The target is an Asp23/Gls24 family envelope stress response protein from Bacteria candidate phyla, possibly a single domain of it.

Target sequence: MEKERAYRVEKKVLVELVRKIVKEVEGVYSIKKGMLGGGIRIKQPPEGVEIWLGLIIKRGVSIPAVVEEVQSKLKKEIEATLGISVKKIGIVIKKIKF

Starting binder sequence: GDEDGDLELVFVINRDFEDGKYEIGVKTGDKEFAEAFKKNKDDPAAQAKLVDEFAEKLAEEKLKAA

The predicted pose of the binder on its target:
Amino acid sequence: MEKERAYRVEKKVLVELVRKIVKEVEGVYSIKKGMLGGGIRIKQPPEGVEIWLGLIIKRGVSIPAVVEEVQSKLKKEIEATLGISVKKIGIVIKKIKF
Amino acid sequence: GDEDGDLELVFVINRDFEDGKYEIGVKTGDKEFAEAFKKNKDDPAAQAKLVDEFAEKLAEEKLKAA
């Protein structure tokens, strides 16, 4: 029996959706600019999507709380919108903006 | 402006939804913080609290230097 392949989504679609969702989260100053995908890295192994992004956070917010909201919102909205499974979300906090 | 900002901090926060694992990592030159963080390696809630305390400490130091 062959294993069922996971859905694959064009990387650009995922990057745009991630960017939109993250901008909605209070406490995020910006997504750290990177080489490809504006600081968003995506892997799509068969078992689910893995997302990595760098953030700049506003001063005066709880970093763990903001990150939890970002991770929860990304998982829920990506799965609802694209019908794919999100397995991992990693967030790198690069700076705090004053 | 300056894309480095006022503070250079690297916190890595990973969430694995398959096994529910939640990990916080830190890359810093502050040895006291790094030791406190390592001492709490089995307590993600304590590590999360240390992240916020460290960020506030650095913000206070930055403001005093101005």

Every structure and binding outcome here comes from computation rather than experiment.

## Design 1: D52E

Is D52E predicted to be an improvement or a regression over the starting binder, the first incumbent?

Result: A regression. Asp52, in the binder's second helix, hydrogen-bonds to target Ser62 and the backbone of Ile63. Glutamate keeps the charge but is one carbon longer, which may overshoot these partners. The variant cannot be placed reliably, so that explanation remains an inference.

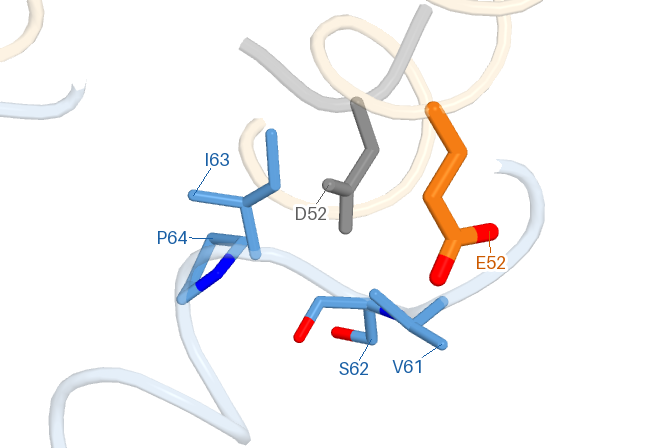
D52E near target Ser62, Ile63 and Pro64, with the old side chain gray, the new one orange and target residues blue. In every panel, a dashed line is a polar contact in that particular model; the text follows the consensus of the predictions, so the two can differ.

## Design 2: N14V

Is predicted binding preserved with N14V?

Result: Preserved and improved. Asn14, on the binder's first strand, rests against target Trp52. Valine keeps that contact and adds target Lys88, while binder Gly5 gains a backbone hydrogen bond to target Phe98. Valine favors strands and probably suits the aromatic ring and the lysine's hydrocarbon stem better than an amide does. This design becomes the incumbent.

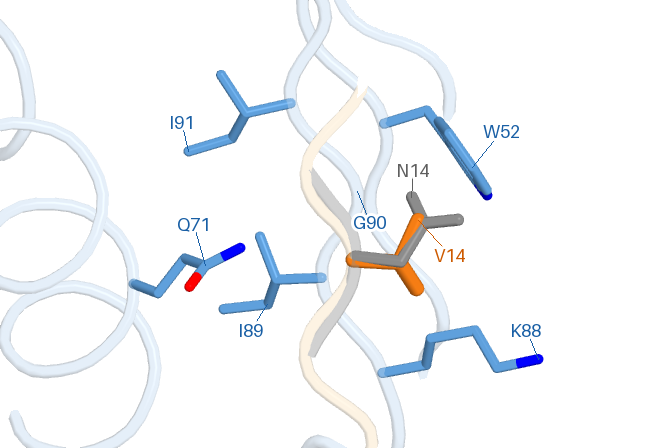
N14V with target Trp52 and Lys88.

## Design 3: R15F

Would you expect R15F to help the binder engage the target?

Result: No, it should hinder engagement. In the incumbent, strand residue Arg15 forms a salt bridge with target Glu68 and leans on Gln71. Phenylalanine loses both, keeping only the backbone hydrogen bond to target Ile89. Giving up those contacts without a replacement at this position plausibly explains the decline.

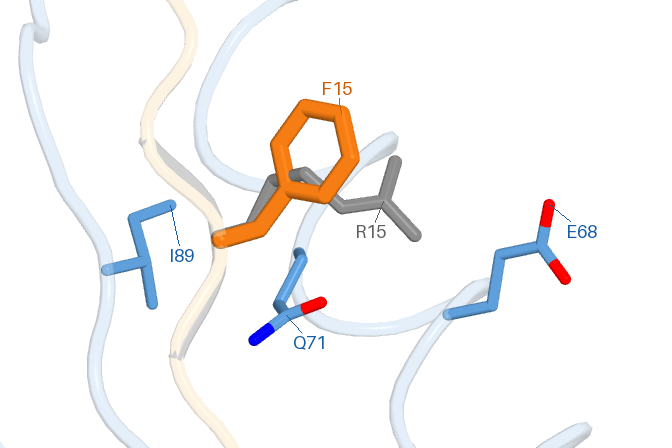
R15F with target Glu68, Gln71 and Ile89.

## Design 4: F11W and E18Q

Do F11W and E18Q make the modelled association less stable?

Result: Yes, far less stable. Binder Phe11 lies on the first strand against target Ile63 and Ile93, and Glu18, in the following loop, touches target Lys87. Tryptophan adds bulk and glutamine removes a charge, but no dependable complex emerges to show which change matters.

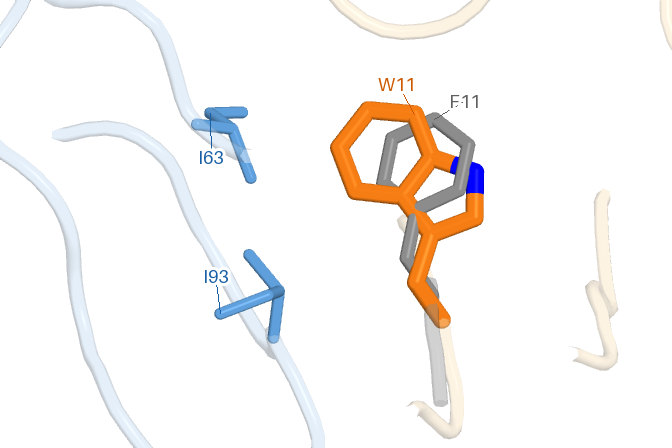
F11W with target Ile63 and Ile93.

## Design 5: D6E

Is D6E predicted to weaken or strengthen the binder's grip?

Result: Neither; the grip is essentially unchanged. Asp6, in the binder's opening loop, forms salt bridges with target Lys95 and Lys97. Glutamate touches both but bridges only to Lys95, and binder Leu7 slips off target Ile96. Either acid seems acceptable beside these flexible lysines. The incumbent keeps Asp6.

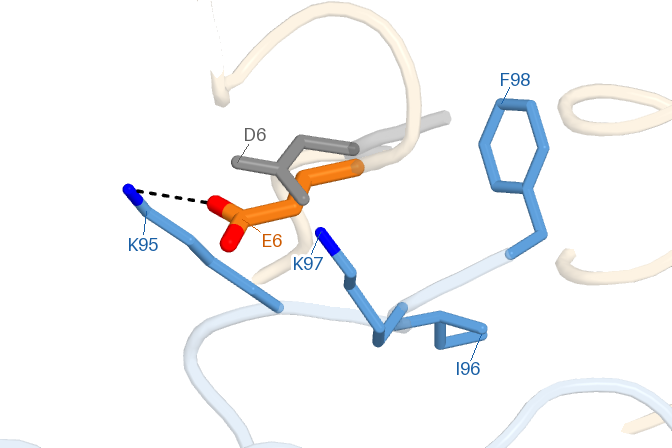
D6E with target Lys95 and Lys97.

## Design 6: V12P and A55L

Relative to the incumbent, would V12P with A55L be expected to raise or lower binding?

Result: Lower it sharply, most likely. Binder Val12 contacts target Trp52 and Val92, while Ala55, in the second helix, only grazes target Ile63 and Ile96. Proline could distort the first strand, and leucine could crowd the space beneath the helix. With no trustworthy model of the complex, neither can be singled out.

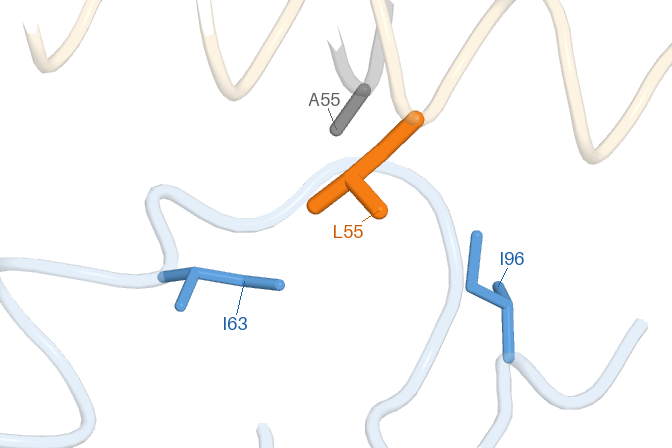
A55L with target Ile63 and Ile96.

## Design 7: V12S and I13K

Are V12S and I13K together a predicted improvement or regression?

Result: A regression. On the binder's strand, Ser12 keeps valine's contact with target Val92 but loses Trp52. Lys13 retains isoleucine's contact with target Val67 and its backbone hydrogen bonds, and also touches Gln71. The binder's opening loop loses bonds to target Ile96, Lys97 and Phe98. A charge beside nonpolar Val67 may be costly, though the pairing leaves the cause open.

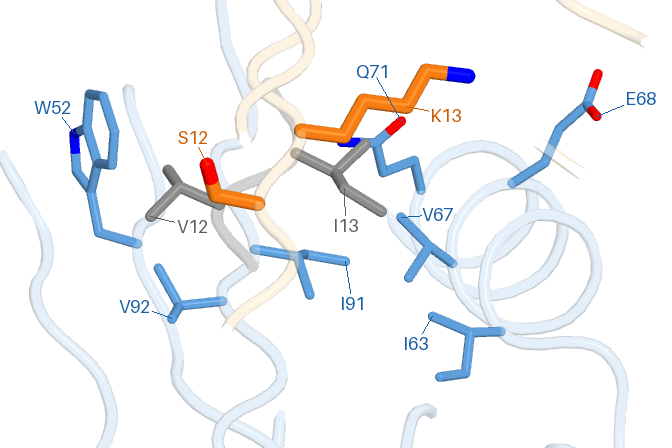
V12S and I13K with target Trp52, Val67, Gln71 and Val92.

## Design 8: V14D

Does the V14D variant preserve predicted binding?

Result: No, it is reduced. Binder Val14 sits against target Trp52 and Lys88, whereas aspartate loses both and merely brushes Gln71 and Ile89 through Ile91. The bond from binder Gly5 to target Phe98 also disappears. Since valine outperforms both asparagine and aspartate, this site appears to prefer a nonpolar side chain despite the nearby lysine.

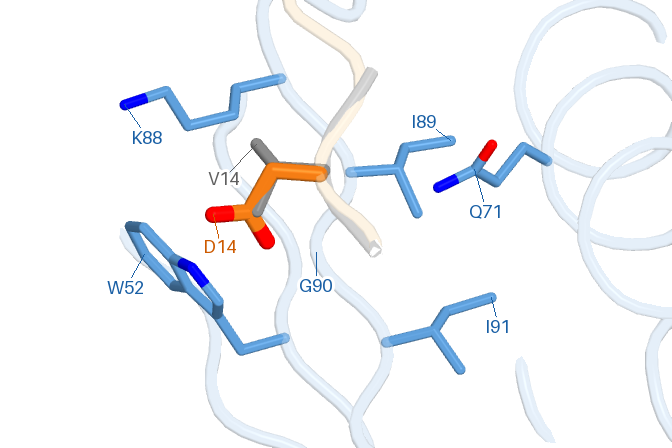
V14D with target Trp52, Lys88 and Ile89 through Ile91.

## Design 9: D52I

Would you expect D52I to help engagement?

Result: No, it should hinder it severely. Binder Asp52 touches target Ser62 and Pro64 and hydrogen-bonds to Ser62 and the Ile63 backbone, at the start of a target helix. Isoleucine's side chain cannot hydrogen-bond, and the variant's placement is uncertain. Together with D52E, this suggests that both polarity and short reach matter here.

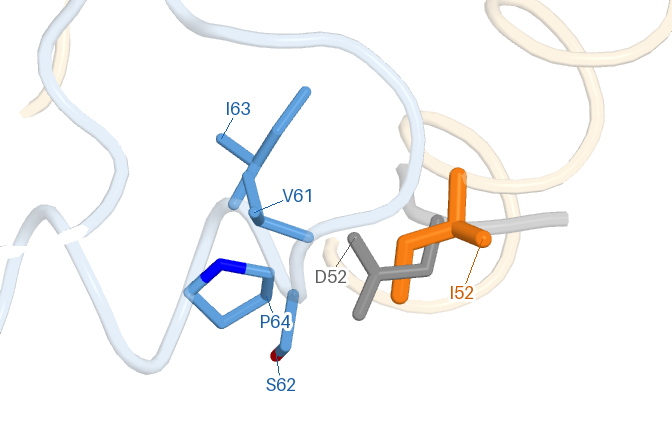
D52I with target Ser62, Ile63 and Pro64.

## Design 10: L9V

Does L9V make the computed association less stable?

Result: No, it becomes more stable. Leu9, just before the binder's first strand, touches target Ile96 and pairs its backbone with Lys94. Valine keeps both interactions and lies against the whole stretch from Ile93 to Ile96. Its compact, branched shape may let the extended chains settle closer. This design is the new incumbent.

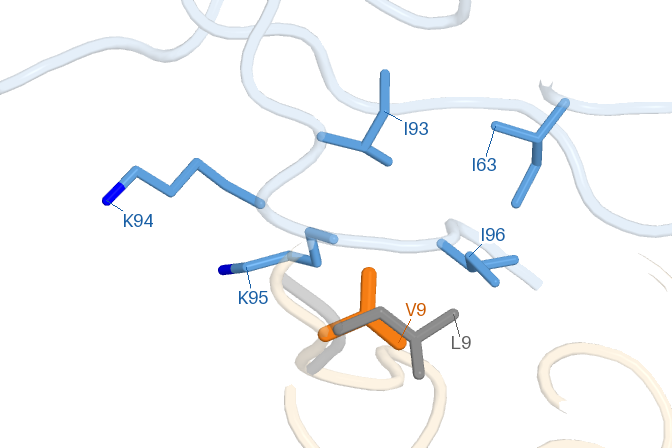
L9V with target Ile93 through Ile96.

## Design 11: F11L and F17L

Should F11L with F17L weaken or strengthen the predicted grip?

Result: Weaken it greatly. Binder Phe11 covers target Ile63 and Ile93, and Phe17, just past the strand, nestles among target Gln71, Lys75, Lys87 and Ile89. Leucines are nonpolar too, but smaller, and may underfill one or both sites. The prediction settles on no reliable arrangement, and the effects cannot be separated.

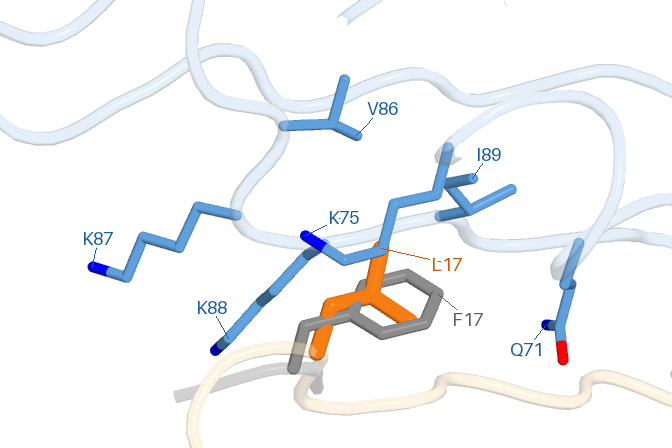
F17L with target Gln71, Lys75, Lys87 and Ile89.

## Design 12: A59E

Would A59E be expected to raise or lower binding?

Result: Neither; binding is likely unchanged. Ala59, in the binder's second helix, touches target Phe98. Glutamate also reaches target Arg59 and Ile96 and hydrogen-bonds to the backbone of Gly60. The added contacts bring no clear gain, perhaps because they only offset the cost of shielding a charge from water. The incumbent stands.

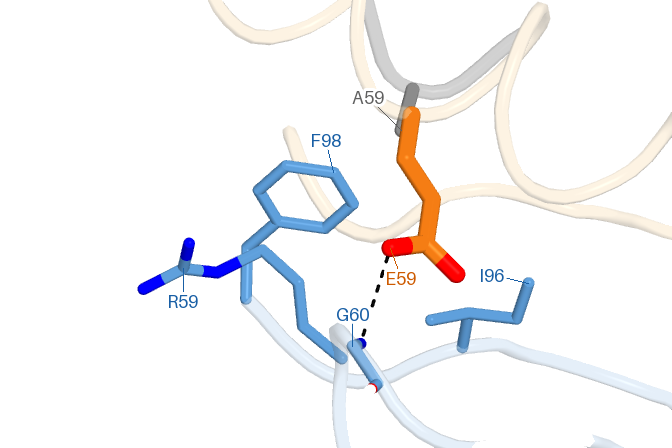
A59E with target Arg59, Gly60, Ile96 and Phe98.

## Design 13: I13F and A59E

Is I13F combined with A59E predicted to improve on the incumbent or fall behind it?

Result: An improvement. Binder Ile13 touches target Val67, whereas phenylalanine spreads across Ile63, Pro64, Val67 and Ile93, keeping the backbone hydrogen bonds to Gln71 and Ile91. Binder Glu59 makes the same contacts as in design 12, and Asp52 loses its bond to the target's Ile63 backbone. Because A59E alone is neutral, the gain probably comes from the ring filling a hydrophobic patch between the target's helix and strand. Both substitutions enter the incumbent.

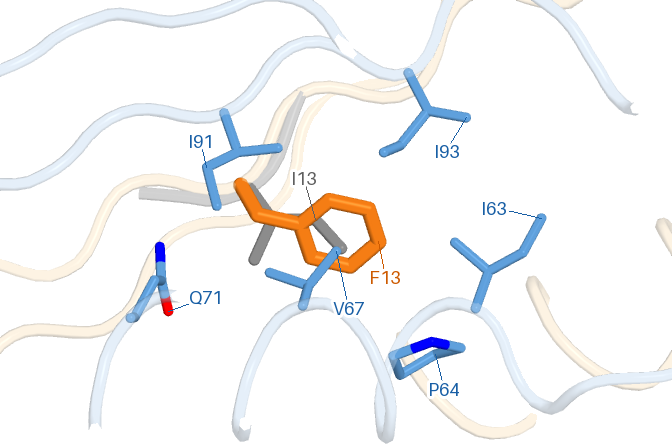
I13F with target Ile63, Pro64, Val67 and Ile93.

## Design 14: V12A and R15F

Is modelled binding preserved with V12A and R15F?

Result: Yes, essentially preserved. Binder Ala12 gives up valine's close contacts with target Trp52 and Val92, while Phe15 gains target Val67 and Gln71. Unlike in design 3, this incumbent's Arg15 contributes only its backbone bond to target Ile89. With no salt bridge to lose, replacing it may cost less. Neither substitution is carried forward.

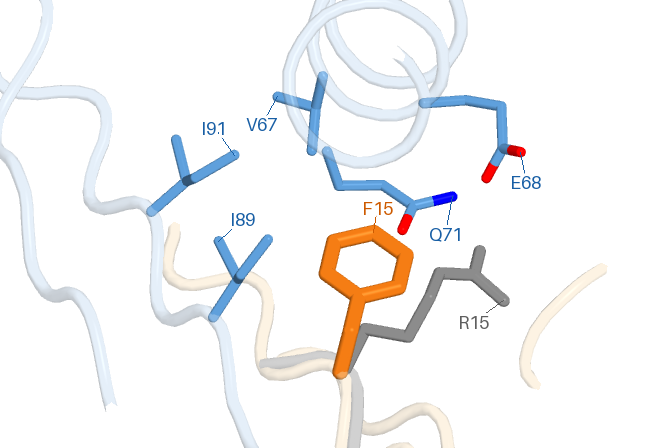
R15F with target Val67, Glu68, Gln71 and Ile89.

## Design 15: V12A

Would you expect V12A alone to help the binder engage the target?

Result: No, engagement seems unaffected. Binder Val12 meets target Trp52 and Val92, whereas alanine only skims Ile91 and Val92. Those valine contacts therefore look dispensable, and R15F in the previous design also appears neutral. Val12 stays.

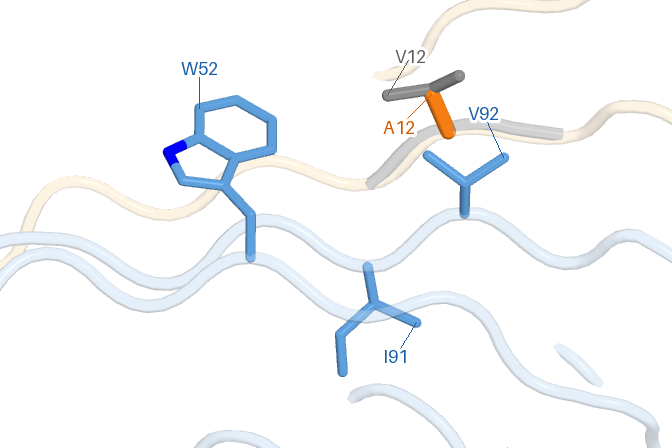
V12A with target Trp52, Ile91 and Val92.

## Design 16: V12W

Does V12W destabilize the predicted association?

Result: No, stability is about the same. Binder Trp12 keeps valine's contact with target Val92 but loses Trp52. Tolerance of both alanine and tryptophan suggests that this side chain faces open space rather than a fitted pocket. The incumbent is retained.

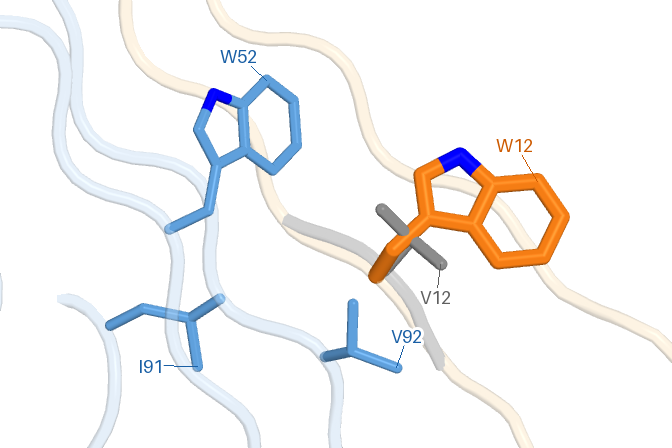
V12W with target Trp52 and Val92.

## Design 17: K62F

Does K62F weaken or strengthen the computed grip?

Result: Neither, to any clear degree. Lys62, late in the binder's second helix, rests on target Phe98, as does its replacement. Binder Gly5 gains a backbone bond to Phe98, while Glu8 loses a salt bridge to target Lys95. The lysine's hydrocarbon stem may already supply enough nonpolar surface, and it remains in the incumbent.

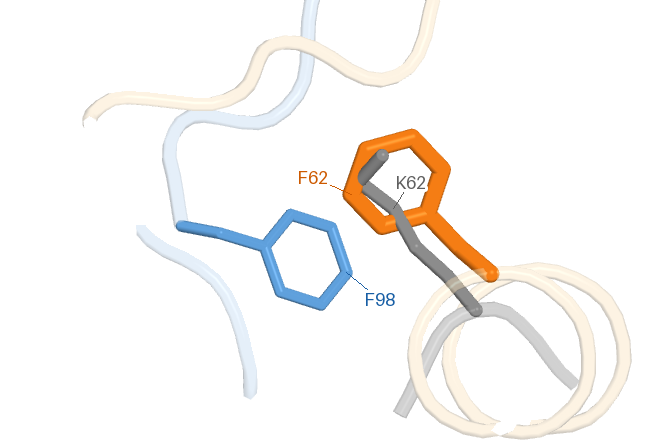
K62F with target Phe98.

## Design 18: F11W and F17D

Would F11W with F17D be expected to raise or lower binding?

Result: Lower it substantially, most likely. Binder Trp11 keeps phenylalanine's contacts with target Ile63 and Ile93. Asp17 forms a salt bridge with target Lys75 and still pairs with Lys87, but abandons Val86 and Ile89. The binder's opening loop also loses bonds to target Ile96 and Lys97. Lost hydrophobic contact at position 17 is a plausible cause, but F11W also appears in the much weaker design 4 and may contribute.

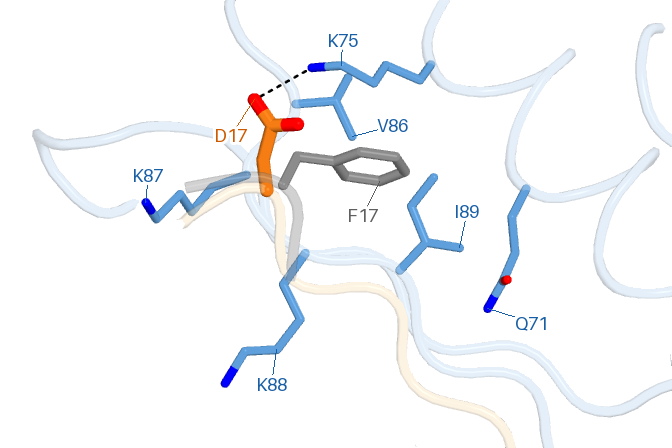
F17D with target Lys75, Val86, Lys87 and Ile89.

## Design 19: L63I

Is L63I a predicted improvement or regression?

Result: Neither; it performs on par. Leucine and isoleucine both touch target Phe98 from this position near the end of the binder's second helix. The contact seems insensitive to how the side chain branches, and the incumbent keeps Leu63.

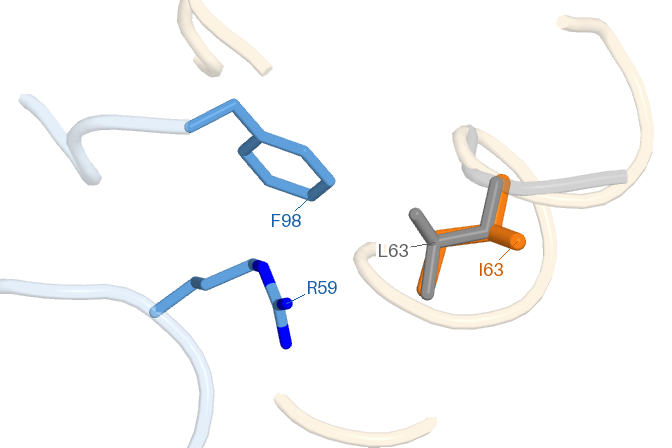
L63I with target Arg59 and Phe98.

## What the predictions favor

The best design overall is design 13, carrying L9V, I13F, N14V and A59E. It is predicted to bind far better than the starting binder, and its interface is modelled with confidence.

Final sequence: GDEDGDLEVVFVFVRDFEDGKYEIGVKTGDKEFAEAFKKNKDDPAAQAKLVDEFAEKLEEEKLKAA

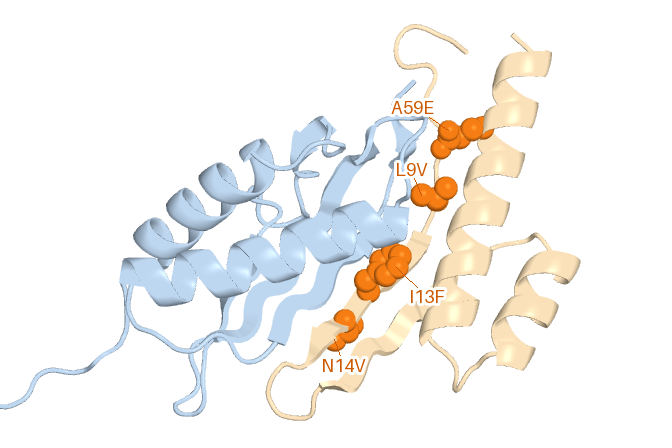
The final complex, with the target pale blue, the binder pale orange and the side chains that differ from the start as orange spheres.

The predictions favor a binder whose extended chain pairs backbone to backbone with the target from Lys87 to Ile96, with nonpolar side chains along that seam. Binder position 9 favors a compact valine against target Ile93 through Ile96, position 13 an aromatic ring among Ile63, Pro64, Val67 and Ile93, and position 14 a valine against Trp52 and Lys88. Binder Phe11 and Phe17 are best kept, since every design altering them fares far worse, although neither is changed alone. On the binder's helix, position 52 favors a short aspartate beside target Ser62.

Binder positions 6, 12, 59, 62 and 63 accept some variation, and Arg15 seems to matter when it reaches target Glu68. The predictions argue against a longer or nonpolar residue at binder position 52 and against asparagine or aspartate at 14. Less certainly, because these come from paired substitutions, they discourage proline in the strand, added bulk at 55, and charges on the hydrophobic sites at 13 and 17.